User: The target is a periplasmic heavy metal sensor from Bacteroidales.

Target sequence: MKRFLLILAIALTTLQVYGQGNRKFDPKKFEAELEQFIVTDAALTPQEASAFFPIYKEMQRKQRMLFNKVRRYRHVDIGDDKSCLEAIKNRDEAELEIKKLQQQYHLKFCEILPAKKVLRIIRAEDKFHRQAFRRATGRK

Starting minibinder: SFKLITKKERKELKAGLQFIAQILADISQEPDPDMKEESAFEMREILEGIREEYLDNPNNEEFELPYKTFGRMFKALEDGESPETIKAIAEEV

Here is the predicted structure of the unmutated complex.
Amino acid sequence: MKRFLLILAIALTTLQVYGQGNRKFDPKKFEAELEQFIVTDAALTPQEASAFFPIYKEMQRKQRMLFNKVRRYRHVDIGDDKSCLEAIKNRDEAELEIKKLQQQYHLKFCEILPAKKVLRIIRAEDKFHRQAFRRATGRK
Amino acid sequence: SFKLITKKERKELKAGLQFIAQILADISQEPDPDMKEESAFEMREILEGIREEYLDNPNNEEFELPYKTFGRMFKALEDGESPETIKAIAEEV
């Protein structure tokens, strides 16, 4: 299938999920659509995809763990300056930790794929999430 | 100079943000904790995507309104606020 027709098919499938009044968000389907979009938009070969996605899924799992850690620090009482200062430090440190994780894995991706392919993958992620928002909000 | 959206564009954005609010409200009521956490993570990734657009387009209501509204709704989800509170944020638009 030509890349353009596959990208169009993925976009229409994503739009149908949101535009058909689907009342329950399915994160597993959303993740599968993201991965398929990456394959198409970054033009991954089957060999490249087979090597890349196990490492990508590992990064996503670790990001979810760090995100949950950040969430646990958000509920500090504001009535005490020491607690507020600690919450600021912990929030900032956790966000830096997420960015460091992304950096580490982007370098790992470059060990198994050409850097131009990795950059296309990063751009594909960004594009997919922006498209998902635009479809959910009805913007074209 | 700050760029505003039209009244029609605001209505369309509001409808979309109400749809997002419904998704977040459903996540708030998800009984399976793994599904809830995974869903919240994916919504956070979408929010981060529009945050990048907002930062790249300062002083532009087209990017500011959806980012700040979605951000408030997502914070309400993380804070364990009711589905009604989450949906009310979209209604303020």
């Amino acid at each position: 299938m030509k890349r353009f027709l596959l990208i169009l098919a993925i976009a229409l499938t994503t739009l149908q999920v949101y535009g058909q009044g689907n009342r329950k968000f399915d994160p597993k389907k959303f993740e599968a659509e993201l991965e398929q979009f990456i394959v198409t938009d970054a033009a991954l070969t089957p060999q490249e995809a087979s090597a890349f996605f196990p490492i990508y899924k590992e990064m996503q799992r670790k990001q979810r763990m760090l995100f949950n850690k950040v969430r646990r620090y958000r509920h500090v009482d504001i009535g005490d300056d020491k607690s507020c200062l600690e919450a600021i430090k912990n929030r900032d440190e956790a966000e830096l930790e997420i960015k460091k994780l992304q950096q580490q894995y982007h370098l790992k991706f470059c060990e198994i794929l050409p850097a131009k392919k990795v950059l296309r993958i990063i751009r594909a992620e960004d594009k997919f999430h922006r498209q998902a928002f635009r479809r959910a909000t009805g913007r074209k | 100079s700050f760029k505003l959206i039209t009244k029609k564009e605001r209505k369309e954005l509001k409808a979309g943000l109400q749809f997002i609010a419904q998704i977040l409200a459903d996540i708030s009521q998800e009984p399976d904790p793994d599904m809830k956490e995974e869903s919240a993570f994916e919504m956070r990734e979408i929010l981060e995507g529009i945050r990048e657009e907002y930062l790249d387009n300062p002083n532009n209501e087209e990017f500011e309104l959806p980012y700040k509204t979605f951000g408030r709704m997502f914070k309400a989800l993380e804070d364990g606020e009711s589905p009604e509170t989450i949906k009310a944020i979209a209604e303020e638009v």

Model: All structures and binding outcomes here are computational predictions, and none has been measured.

User: What does I50L do in the binder's second helix?

Model: It is predicted to be harmful. I50 rests against the target's F133, and the mutant has no reliable modelled placement. Leucine is the same size but branches differently, so shape may matter here. The starting sequence remains the working design.

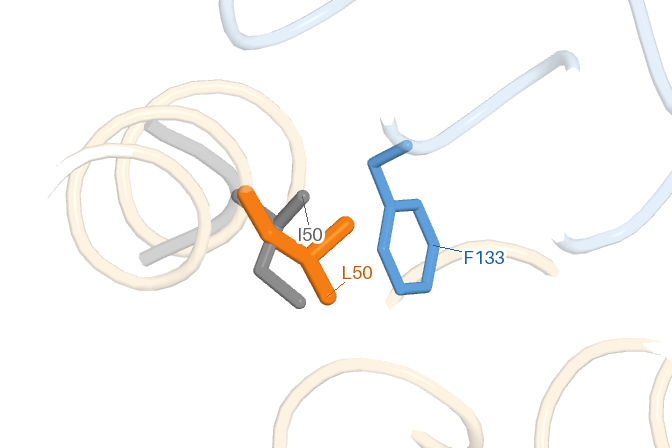
I50L beside target F133, with the old side chain gray, the new one orange and the target's residues blue. Dashes in these pictures mark polar contacts in a single prediction; the text follows the consensus of the predictions, so the two can differ.

User: What about E78Q, in the third helix?

Model: This too is predicted to be harmful and is dropped. E78 lies against the target's R71 and R74, forming a salt bridge with R74 and a backbone hydrogen bond to H75. Glutamine removes the charge, but the mutant's position is too uncertain to show whether that is the cause.

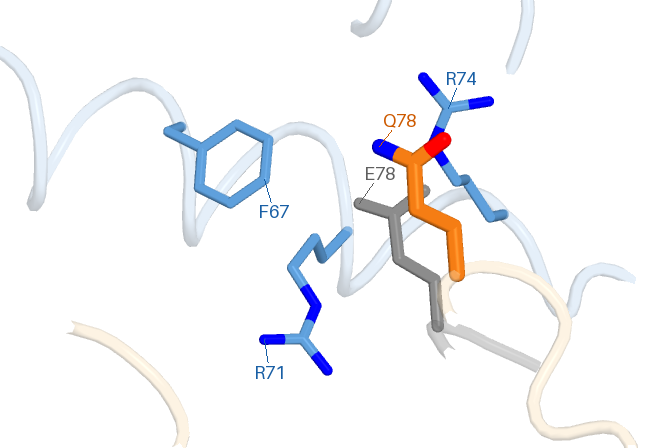
E78Q with target F67, R71 and R74.

User: And L17I in the first helix together with I46R in the second?

Model: The pair is predicted to be harmful, so neither is kept. L17 only grazes the target's T137, while I46 nestles against its F30 and F133. No dependable complex emerges. A charge between those aromatic rings is a plausible problem, though neither mutation is tested alone.

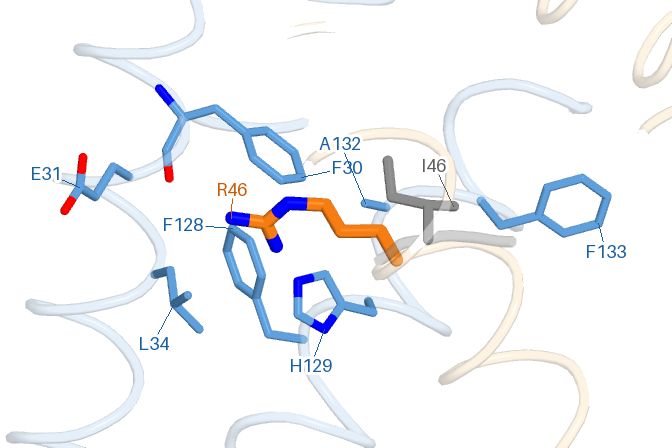
I46R laid onto the earlier design's pose, near target F30, H129, A132 and F133.

User: How does E78V fare?

Model: It is predicted to be harmless but no better, and E78 stays. Valine keeps the contacts with target R71 and R74 and the backbone hydrogen bond to H75, losing the salt bridge. That bridge therefore seems dispensable, and lost charge alone cannot explain E78Q.

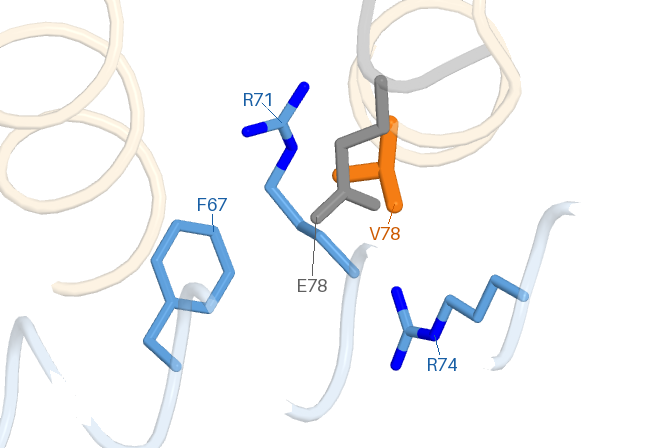
E78V with target F67, R71 and R74.

User: What happens with E42F, in the second helix?

Model: This mutation is predicted to be helpful and enters the working design. E42 sits against the target's F25, P27 and F30, close to the like charge of its E31. Phenylalanine contacts all four, probably suiting the nonpolar patch while removing the repulsion. Among other shifts, binder E38 gains target K28 and binder I46 gains target A132.

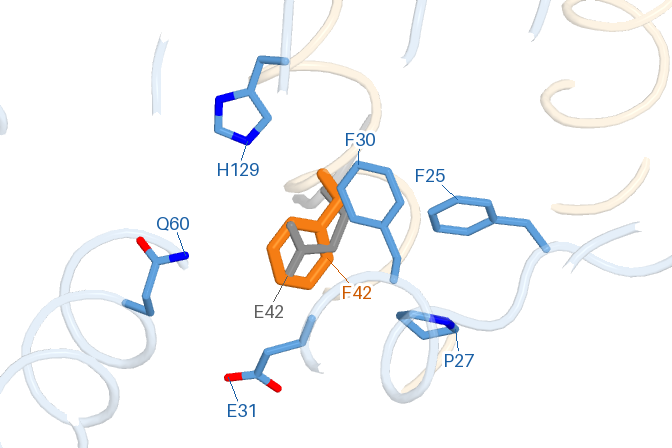
E42F among target F25, P27, F30 and E31.

User: What does K75D do in the third helix?

Model: It is predicted to be helpful and is carried forward. K75 has no consistent partner in the working design, whereas aspartate forms a salt bridge with target R74. Binder D79 also pairs with R74, binder E78 switches its bridge to target R71, and binder R44 gains one with target E95. An acid probably suits this arginine-rich patch better than another positive charge.

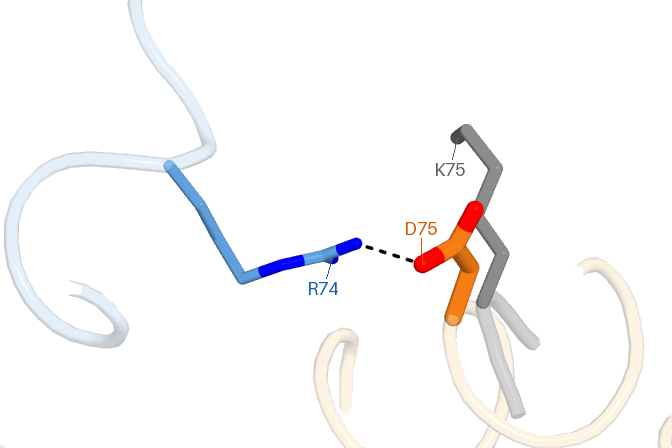
K75D beside target R74.

User: And S39F, in the second helix?

Model: S39F is predicted to be very harmful, so serine stays. S39 lies against target F25, and the mutant cannot be placed with confidence. There may be no room for a ring at such close quarters.

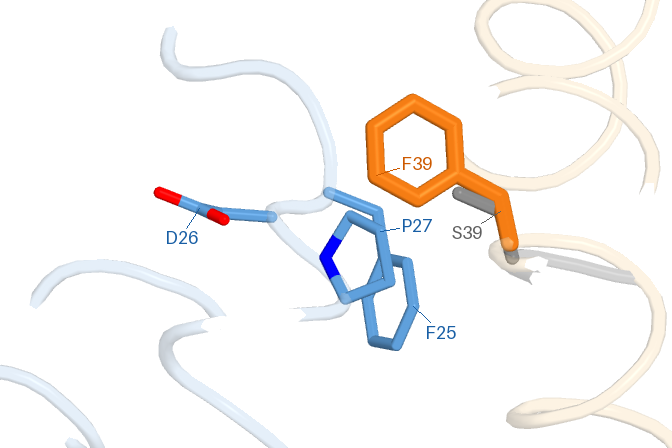
S39F laid onto the earlier design's pose, with target F25, D26 and P27.

User: How does F42Y compare with the working design?

Model: The swap is predicted to be harmless, with no real gain, and F42 remains. Tyrosine touches the same target residues, F25, P27, F30 and E31, suggesting that the ring does the work and the hydroxyl is merely tolerated.

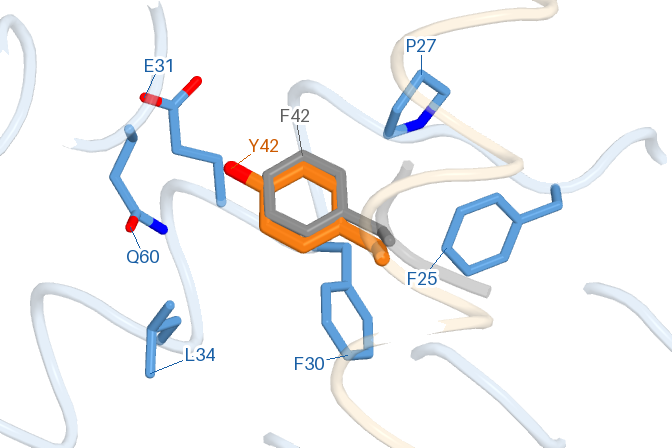
F42Y among target F25, P27, F30 and E31.

User: What about M43G next door?

Model: This mutant is predicted to be very harmful and is set aside. M43 leans on target F25, and with glycine no trustworthy binding arrangement appears. Removing the side chain probably costs that packing, and glycine's flexibility may also weaken the second helix.

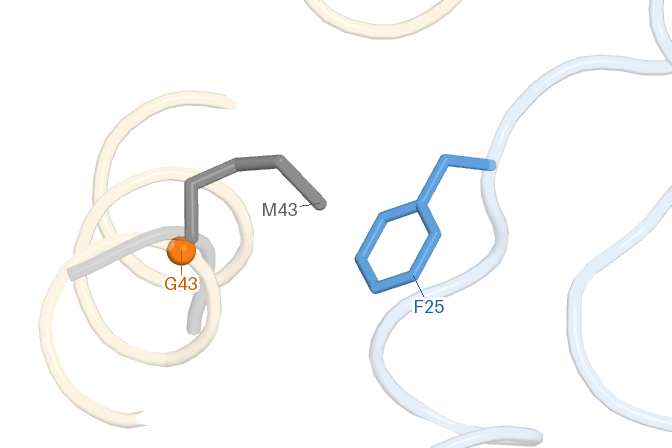
M43G beside target F25.

User: And R44F, one position along?

Model: It is predicted to be harmful, and R44 is retained. Both side chains contact target F67, but only arginine forms the salt bridge with target E95. The bridges from binder E53 to target R130 and from binder D79 to target R74 also disappear. The ring apparently does not repay these losses.

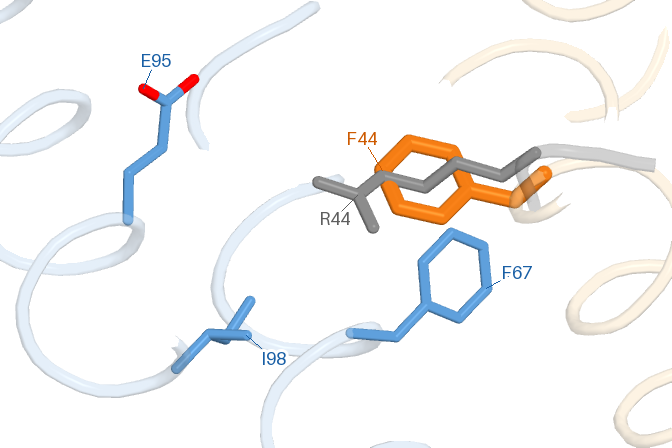
R44F with target F67, E95 and I98.

User: What comes of E45K, in the same helix?

Model: The charge reversal is predicted to be helpful and joins the working design. Both residues rest on target H129, and the binder's salt bridges to target E95 and R130 are lost, so the contacts do not explain the gain. One possibility is that lysine is more comfortable than glutamate near the target's acidic E125.

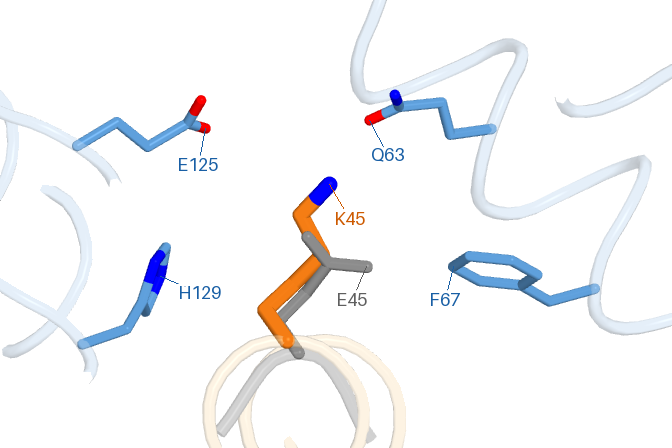
E45K with target Q63, F67, E125 and H129.

User: What does E12R do in the first helix?

Model: It is predicted to be harmless, with little change, and is not adopted. E12 just brushes target T137, and arginine only skims T137 and G138. Binder F19 picks up target Y18, but position 12 seems too peripheral for its charge to matter.

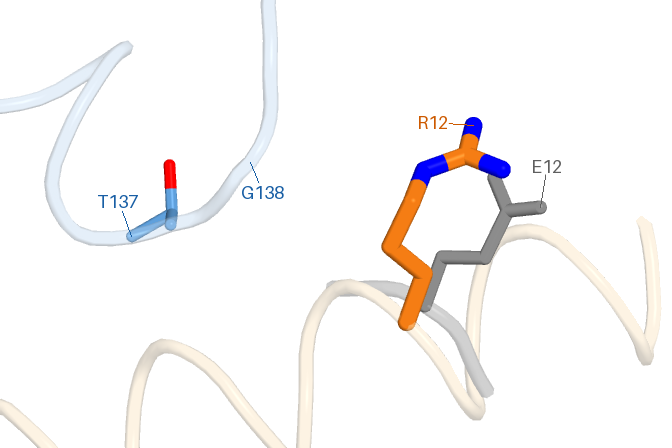
E12R near target T137 and G138.

User: How about K45L?

Model: Leucine is predicted to be very harmful here, so K45 stays. The side chain leaves target H129 for F67. Binder I46 loses target A132 and F133, and binder E78 loses its backbone hydrogen bond to target H75, although binder E37 gains a salt bridge with target R64. A long polar side chain may help keep the second helix seated.

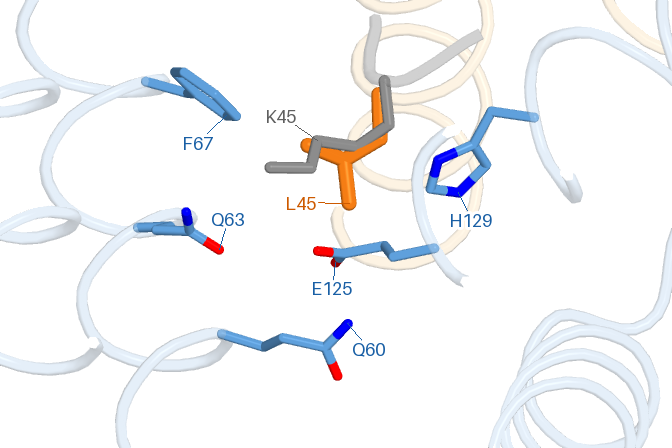
K45L with target Q63, F67, E125 and H129.

User: And S39L?

Model: It is predicted to be very harmful and is discarded. Serine's contact with target F25 gives way to a complex too uncertain to interpret. With both leucine and phenylalanine faring badly, this position probably needs a small side chain, despite its hydrophobic neighbour.

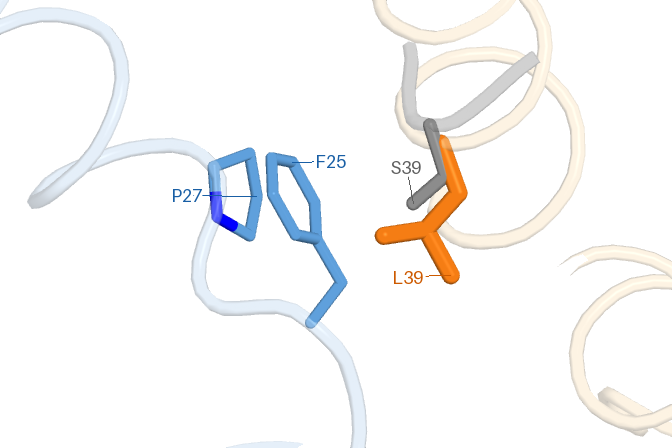
S39L beside target F25 and P27.

User: What happens when I20H, in the first helix, comes with K45R?

Model: Together they are predicted to be harmless but no improvement, leaving the working design unchanged. I20 touches target F133 and A136, while histidine keeps only F133. Arginine retains target H129 and adds a salt bridge to E125. Elsewhere, binder L17 gains target F133 as binder I46 loses it. Gains and losses may cancel, but the two mutations' effects cannot be separated.

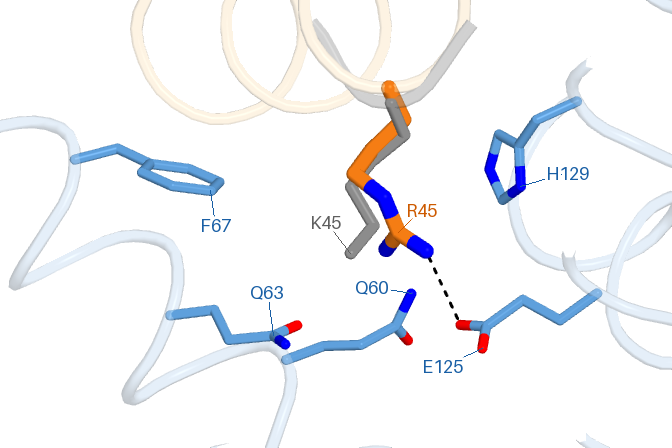
K45R with target Q63, F67, E125 and H129.

User: What about I50A with E52S, both in the second helix?

Model: This pair is predicted to be very helpful, and both are kept. Alanine preserves the contact with target F133, and serine meets target R130, where E52 has no lasting contact. Binder E53 and D56 gain salt bridges to R130, and binder L13 regains target R139, though the backbone hydrogen bond to target H75 goes. Smaller side chains may let the helix settle closer, which leucine at 50 would not allow, but neither mutation can be credited alone.

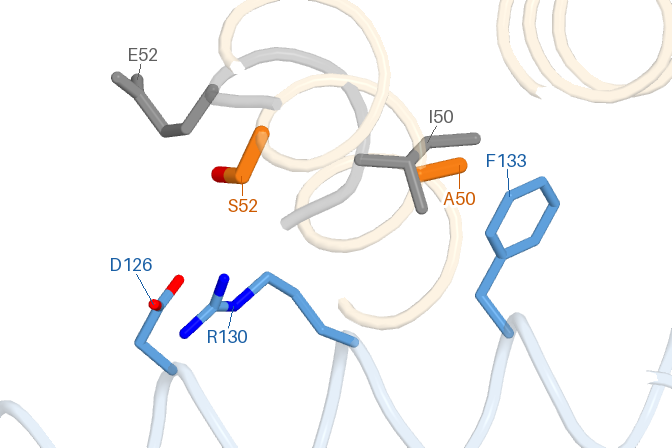
I50A and E52S with target D126, R130 and F133.

User: Which design ranks best overall?

Model: The one carrying E42F, E45K, I50A, E52S and K75D, which is predicted to bind far better than the start and has a confidently modelled interface.

Its sequence: SFKLITKKERKELKAGLQFIAQILADISQEPDPDMKEESAFFMRKILEGARSEYLDNPNNEEFELPYKTFGRMFDALEDGESPETIKAIAEEV

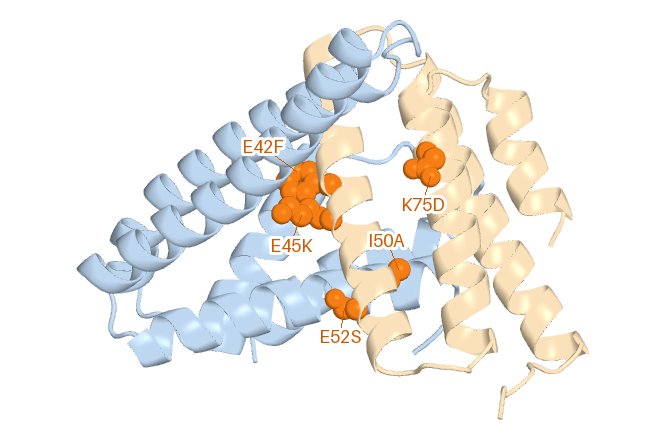
The whole final complex, with the target pale blue, the binder pale orange and the side chains changed by E42F, E45K, I50A, E52S and K75D as orange spheres.

User: What does this target want from a binder?

Model: The predictions favor a nonpolar centre carried by the binder's second helix. An aromatic ring at 42, methionine at 43 and isoleucine at 46 cover the target's F25, P27, F30 and F133, while binder F41 and R44 lie against target F67. Small residues are favored at binder position 39 and, as a pair, at 50 and 52. Position 45 does well with lysine, which reaches target H129 and, in the final model, hydrogen bonds to Q63. Arginine is tolerated there alongside I20H.

Around that centre, the predictions favor acids facing the target's arginines: binder D75 and D79 at R74, and binder E53 and D56 at R130. Charge seems less important at binder position 12, and at 78, which accepts valine though not glutamine.

They argue against bulk at binder position 39, an acid at 42 or 45, glycine at 43, phenylalanine at 44, leucine at 45 or 50 and, less certainly, arginine at 46.